Shaping a minibinder against a TnsA endonuclease domain protein

A tryptophan, with its broad aromatic ring, sat on a strand beside the helices that formed most of this binding site. It belonged to our target, a TnsA endonuclease N-terminal domain-containing protein from Gammaproteobacteria. All the structures and effects here came from computer prediction, and real binding may differ.

The target sequence: MPDSNKPVHPADLKKLKTRGKGVGKDYEPFIYIHELSSLGESCRSNSATVGRVHHLLSRLELAAFLSFDYSSNTIDIREQFPIPIEDTLDICRQLGIKHPQVSGKLKVVTTDFLFDFKKQKQLALTVKYVDELADPRVIDKLQIEKAYWDNKGADWRIFTERQIEPALKENLQWLHPALVNDSGERSN

The starting binder, a helical miniprotein of 67 residues: MKYKYLLFLQAFPFKGDVENIKFTEEEKKEFDKLYKKLEEVSNQGSKKFSKELMKALKFLDEVEKKQ

This is the structural model for those sequences.
Amino acid sequence: MPDSNKPVHPADLKKLKTRGKGVGKDYEPFIYIHELSSLGESCRSNSATVGRVHHLLSRLELAAFLSFDYSSNTIDIREQFPIPIEDTLDICRQLGIKHPQVSGKLKVVTTDFLFDFKKQKQLALTVKYVDELADPRVIDKLQIEKAYWDNKGADWRIFTERQIEPALKENLQWLHPALVNDSGERSN
Amino acid sequence: MKYKYLLFLQAFPFKGDVENIKFTEEEKKEFDKLYKKLEEVSNQGSKKFSKELMKALKFLDEVEKKQ
């Protein structure tokens, strides 16, 4: 059965009605942290840039958020941005990639951050720990995001723990073991 | 597709990593081999690409530990 004939997962279909819309203070992310079953790694952060609470799904997302929120060049931060499902279906067909799905129901692809700047192109940023890049399904999803953002004329980049500014990394190491040296000298 | 091949590699964080790493001559040669392999496999499916990507990233980790 082609992916274009499959239904959208009911939970995502409901979210598409209201989420991923608006800008600035009016923006609603596709995923809120209280909707996750995992514990301890997600957090809320109020931005200096936008003046709203942002929903961050990992310590690495927090690190990425902080790396850009402090800059006066950043004018908007939209987290958990849903890509229109008709676009991801077309991209998956063109690339020969199975569209993300659970039990035969399509899942909405989200990009972790969309940044608007004063003096540069829009940046879409996907956050992954290096170890996650070993999974071919992760690579497939990254290719979907890249194709979408390229078509929009935005820059698209991958942010990993390797990109964290050293001073910021030191301040965050008590929060997440993946941000500590591989020697394991400090546990949080 | 050409843009799929080259632009995808440009999205990975190698540029900043390589510019800030002081390679020995042998380490530079080894990284160049790993990067060429990544280019070779970049349109041969995500399984091959993820394997070679992890080799390159682990190599960079080992080089950095020596510094």

That tryptophan was Trp156. At the start, the binder's first helix lay against it and against the target's Ile139, Leu142, Gln143 and Lys146, while the binder's fourth helix ran past the target's Val130, Leu133, Ala134 and Pro136. A script chose the changes, and each step was built on, and compared with, the best design so far.

Step 1. The binder's Pro13 went to Thr and Leu57 to Gln, and the result was a large predicted loss. Pro13, in the loop after the first helix, had rested on the target's Gln163, and Leu57, in the fourth helix, on its Val130. The variant had no reliable bound arrangement to inspect. A looser loop or a polar group facing valine could have been responsible, and we kept the starting design.

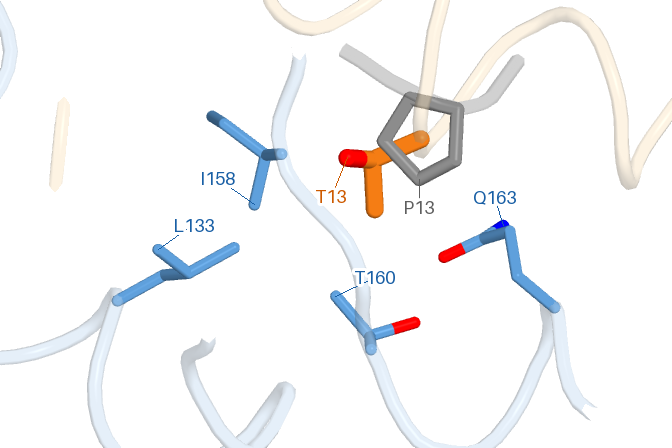
Pro13 to Thr near the target's Ile158, Thr160 and Gln163, with the old side chain gray, the new one orange and target residues blue, as in the other close-ups. In every panel, a dashed line is a polar contact in that particular model; only those that persist from model to model count as bonds in the text.

Step 2. Phe8 to Leu, in the first helix, came with Asp17 to Arg, in the second, and predicted affinity was higher. Leu8 kept the phenylalanine's contacts with the target's Leu142, Gln143, Lys146 and Trp156, though not with Ile139. Arg17 replaced a salt bridge to the target's Arg162 with a pairing of like charges, which hardly explained a gain. Elsewhere, the binder's Tyr3 settled on Leu95 and Gln143 and its Tyr5 hydrogen-bonded to Asp140, while its Phe49 and Leu57 lost their packing. The smaller leucine may have let the first helix seat better, but the changes were not separated. Both were carried forward.

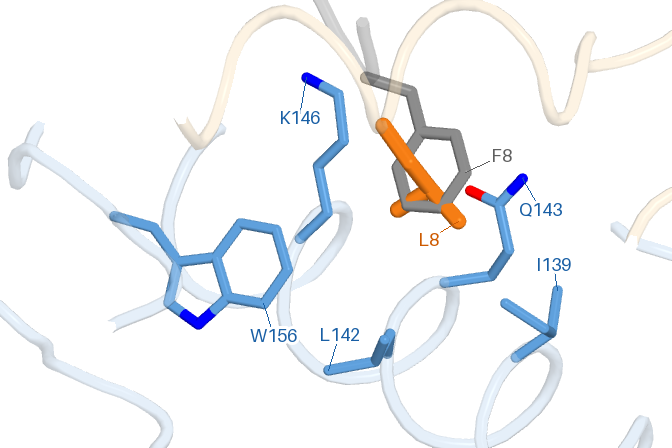
Phe8 to Leu among the target's Ile139, Leu142, Gln143, Lys146 and Trp156.

Step 3. Tyr5 to His, alone in the first helix, brought a large predicted loss. The tyrosine had lain against the target's Ile139 and Gln143 and hydrogen-bonded to Asp140. Histidine kept only Gln143. The binder's Tyr3 also left Gln143, and its Ser46 lost a hydrogen bond to the backbone of Pro136. The shorter, more polar ring probably could not both cover the isoleucine and reach the aspartate, so Tyr5 stayed.

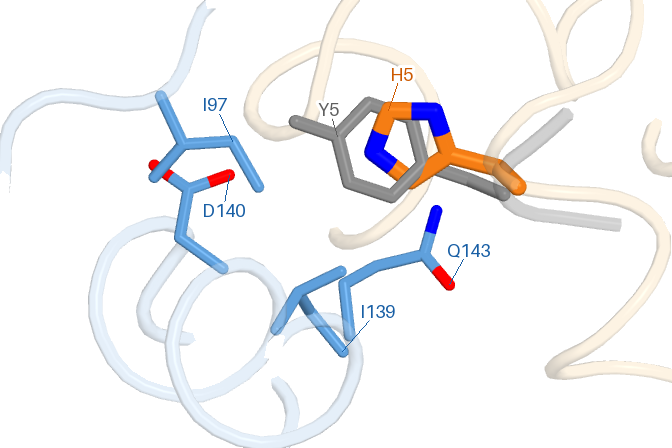
Tyr5 to His beside the target's Ile139, Asp140 and Gln143.

Step 4. With Tyr5 to Ala and Leu8 to Pro, both in the first helix, predicted affinity was far lower. Ala5 only grazed the target's Leu95 and Gln143, and Pro8 scarcely reached Trp156. The binder shifted, its Tyr3 moving from Gln143 onto Ile91, Gln94 and Ala147. These new contacts apparently could not replace the central packing, and proline, which lacks a backbone amide hydrogen, may also have disturbed the helix. Neither change was kept.

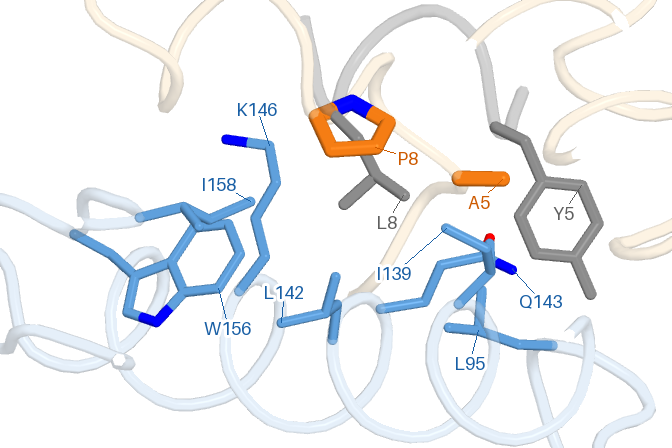
Tyr5 to Ala and Leu8 to Pro, with the target's Leu95, Ile139, Gln143 and Trp156.

Step 5. Tyr3 to Leu, Phe12 to Leu and Leu57 to Phe together gave a large predicted loss. Leu3, in the N-terminal loop, stayed on the target's Gln143 but lacked the tyrosine's hydrogen bond there and its contact with Leu95. Leu12, just after the first helix, lost steady contact with Ile158. Phe57 reached Val130, Leu133 and Arg162, more than leucine had, but the binder's Leu8 came away from Gln143 and Lys146. Better packing by the fourth helix may have come at the expense of the first. The set was dropped.

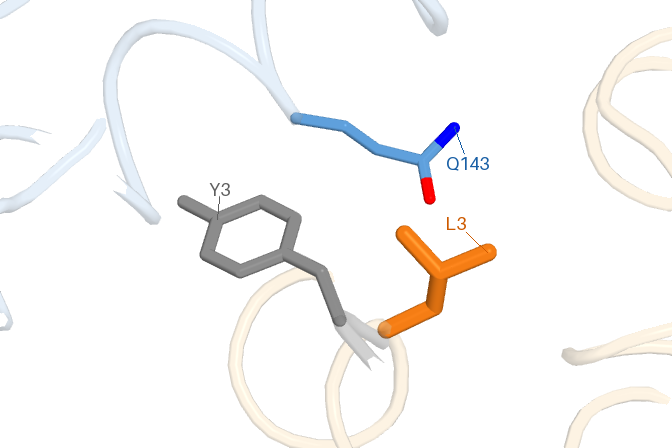
Tyr3 to Leu beside the target's Gln143, with the old binder laid onto the new pose.

Step 6. Phe12 to Leu was then tried by itself and gave a predicted gain. This time the leucine lay against the target's Ile158, as the phenylalanine had, so an aliphatic side chain seemed sufficient for that hydrophobic spot. At the N-terminus, the binder's Lys4 gained a hydrogen bond to the backbone of Leu95 and contact with Gln143, while Tyr3 let go of both residues. The gain belonged to Leu12, although the local contacts did not show why. This became the best design so far.

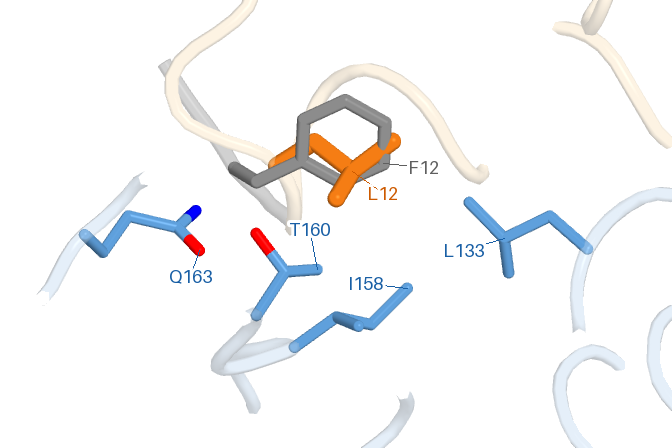
Phe12 to Leu near the target's Leu133, Ile158, Thr160 and Gln163.

Step 7. Leu7 to Asp, Ala11 to Tyr and Ser46 to Trp left predicted affinity much lower. No dependable pose emerged, so only the old contacts offered clues. Leu7 had merely brushed the target's Lys146. Ala11, also in the first helix, had fitted against Trp156, Arg157 and Ile158, with a backbone-to-backbone hydrogen bond to Ile158. Ser46, in the fourth helix, had touched Pro136 and Ile139 and hydrogen-bonded to Asp140 and the Pro136 backbone. Large rings plausibly crowded these close approaches, and the variant was set aside.

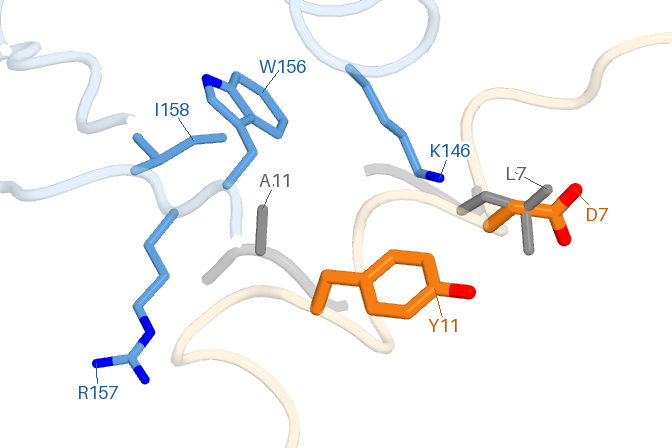
Ala11 to Tyr and Leu7 to Asp, laid onto the earlier pose, with the target's Lys146, Trp156, Arg157 and Ile158.

Step 8. Tyr3 to Leu, Leu7 to Asp and Leu57 to Phe were combined, and predicted affinity rose. Leu3 packed on the target's Leu95 and Gln143, where Tyr3 no longer had a steady partner, and Phe57 turned a glancing contact with Val130 into proper packing. The binder's Met1 gained Ile91 and Ala147, while its Lys4 lost its hold on Leu95 and Gln143. Notice that this sequence differed from that of step 5 only by Asp7. An acid near the target's Lys146 might have helped electrostatically, but the two hardly touched, so the contacts left the difference unexplained. All three changes were carried forward.

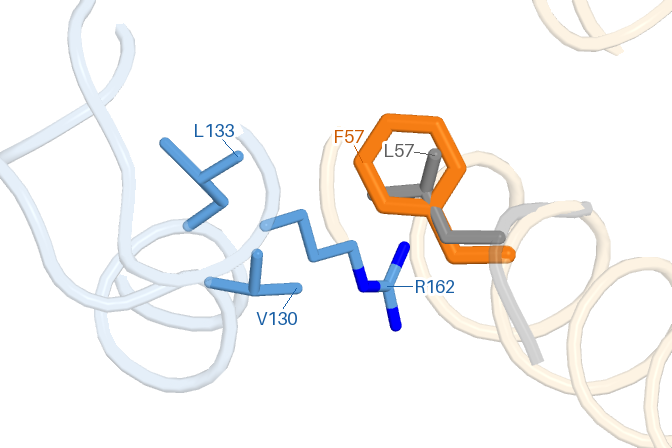
Leu57 to Phe beside the target's Val130, Leu133 and Arg162.

Step 9. A large predicted loss followed Arg17 to Tyr and Ser50 to Tyr. The binder could not be placed with confidence. Arg17 had sat near the target's like-charged Arg162, whereas Ser50, in the fourth helix, had nestled against Ala134 and hydrogen-bonded to its backbone. Crowding at position 50 seemed the likelier cause, though it was not isolated. We kept neither change.

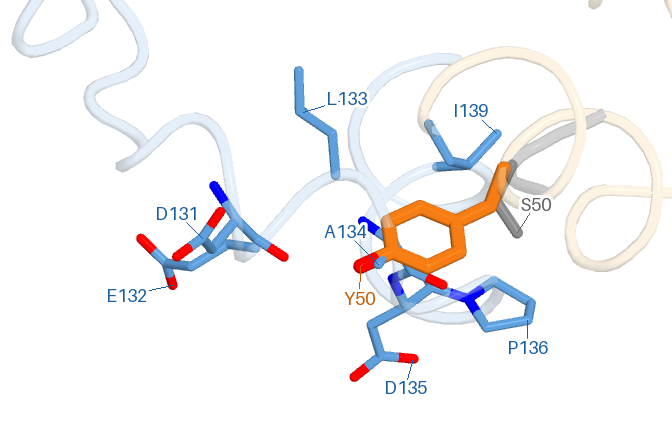
Ser50 to Tyr, laid onto the earlier pose, near the target's Leu133, Ala134, Asp135 and Pro136.

Step 10. After Lys2 to Arg, Ala11 to Gly and Ser50 to His, predicted affinity fell steeply. Again the pose was uncertain. Lys2, in the N-terminal loop, had only skimmed the target's Leu95. Glycine removed the methyl group facing the Trp156 strand and tends to loosen helices, while histidine put a ring where serine had met the Ala134 backbone. Either could have hurt, and all three changes were discarded.

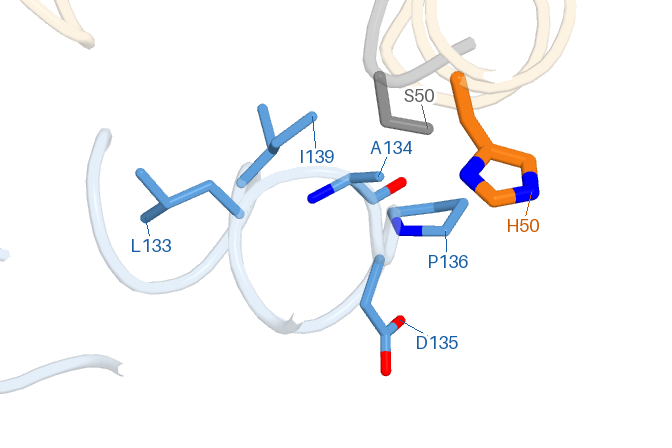
Ser50 to His near the target's Leu133, Ala134, Asp135 and Pro136.

Step 11. Met1 to Leu, Leu3 to Gln and Pro13 to Ala, all in loops, produced a large predicted loss. No trustworthy complex was obtained. Met1 had spread over the target's Ile91, Gln94, Leu95 and Ala147, Leu3 had covered Leu95 and Gln143, and Pro13 had met Gln163. A branched residue and a polar one may have suited that largely hydrophobic patch less well, and losing proline may have relaxed its loop. The best design so far stood.

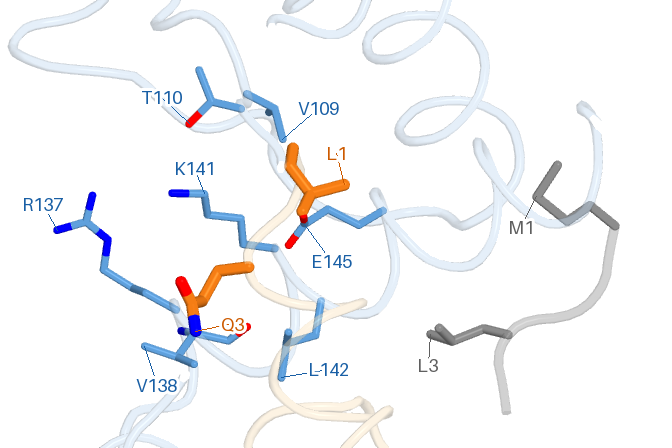
Met1 to Leu and Leu3 to Gln, laid onto the earlier pose, with the target's Val109, Val138, Lys141, Leu142 and Glu145.

Step 12. Leu8 went back to Phe and Phe57 back to Leu, along with Ser50 to Ala, and predicted affinity was far lower. Phe8 reached the target's Ile158 but gave up Gln143 and Lys146. Ala50 still touched Ala134 but had no hydroxyl to bond to its backbone, and Leu57 only brushed Val130 and Leu133. The binder's Met1 also left Ile91. The cost may have been shared among these losses, and nothing was retained.

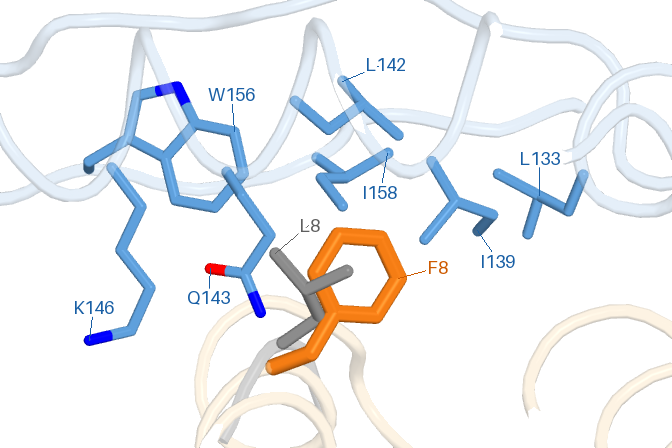
Leu8 to Phe among the target's Ile139, Leu142, Trp156 and Ile158.

Step 13. Pro13 to Arg with Arg17 to His ended in a large predicted loss. His17 replaced the like-charge pairing with packing and a hydrogen bond to the target's Arg162, and the binder's Asp7 formed a salt bridge with Lys146. However, Arg13 left Gln163 and lay against the positively charged Arg157, while the binder's Leu8 lost Lys146 and its Met1 lost Ile91. Repulsion or the missing proline may have outweighed the attractive new bonds. The pair was not kept.

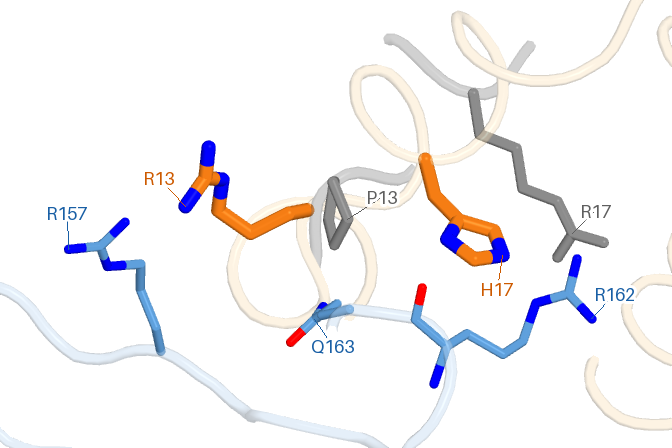
Pro13 to Arg and Arg17 to His, with the target's Arg157, Arg162 and Gln163.

Step 14. Tyr5 to Lys, Ser50 to Phe and Asp61 to Glu lowered predicted affinity sharply. The variant found no convincing pose. It lacked the tyrosine that had spanned the target's Ile139, Asp140 and Gln143, and the serine that had bonded to Ala134. It also lengthened the fourth-helix acid that had formed a salt bridge with Arg162. Earlier steps cast more suspicion on the first two changes, but none was isolated here, and none was adopted.

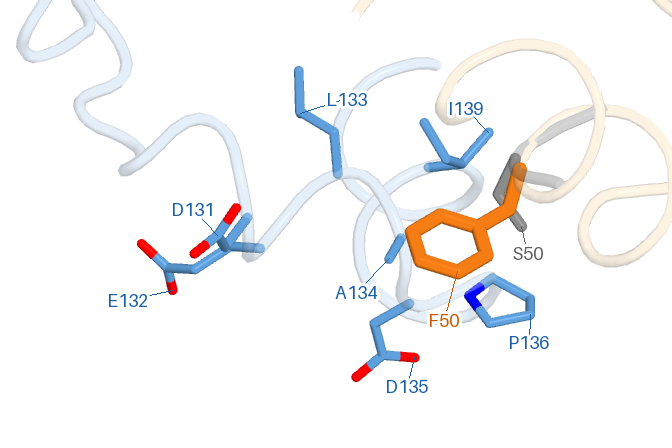
Ser50 to Phe, laid onto the earlier pose, near the target's Leu133, Ala134, Asp135 and Pro136.

Step 15. Met54 to Leu, a single change in the fourth helix, gave a large predicted loss. Methionine had lain across the target's Val130, Leu133 and Ala134. Leucine missed Leu133, and the binder's distant Met1 slipped off Ile91. A long, flexible chain probably followed this surface better than a branched one of similar hydrophobicity, so Met54 remained.

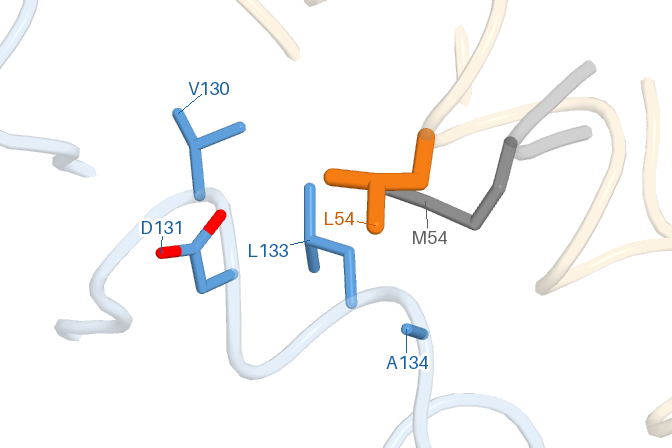
Met54 to Leu beside the target's Val130, Leu133 and Ala134.

The best design overall came from step 8. It carried Tyr3 to Leu, Leu7 to Asp, Phe8 to Leu, Phe12 to Leu, Asp17 to Arg and Leu57 to Phe. Its predicted affinity was far higher than that of the start, and its interface was modelled with confidence.

The final sequence: MKLKYLDLLQALPFKGRVENIKFTEEEKKEFDKLYKKLEEVSNQGSKKFSKELMKAFKFLDEVEKKQ

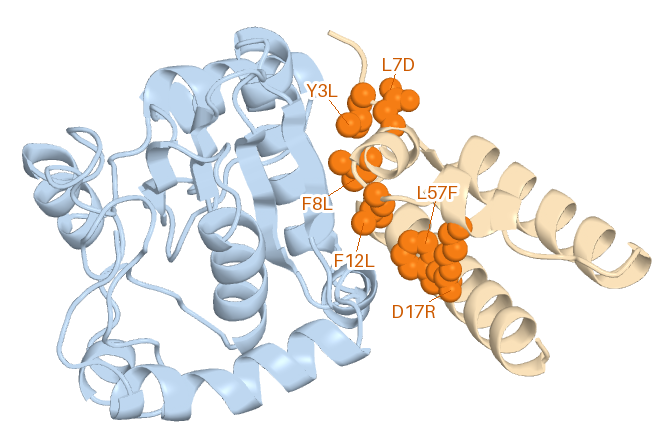
The whole final complex, with the target pale blue, the binder pale orange and the side chains that differ from the start as orange spheres.

So what did this target want? The predictions favored hydrophobic side chains of well-matched shape: the binder's Met1 and Leu3 over the patch around the target's Leu95, Leu8 beside Trp156, Leu12 on Ile158, Met54 across Val130, Leu133 and Ala134, and Phe57 on Val130. They favored a tyrosine at position 5, covering the target's Ile139 and bonding to Asp140. Where the binder came close to the target's backbone, the best design kept small residues, Ala11, Ser46 and Ser50, and it also retained Pro13 against Gln163 and Asp61 paired with Arg162.

The clearest things to avoid, each tested alone, were histidine at position 5 and leucine at 54. Rings at 11, 46 or 50, proline at 8 and replacements for Pro13 also accompanied predicted losses, though always alongside other changes. Salt bridges alone were a poor guide, and the same change could fare differently depending on the rest of the binder.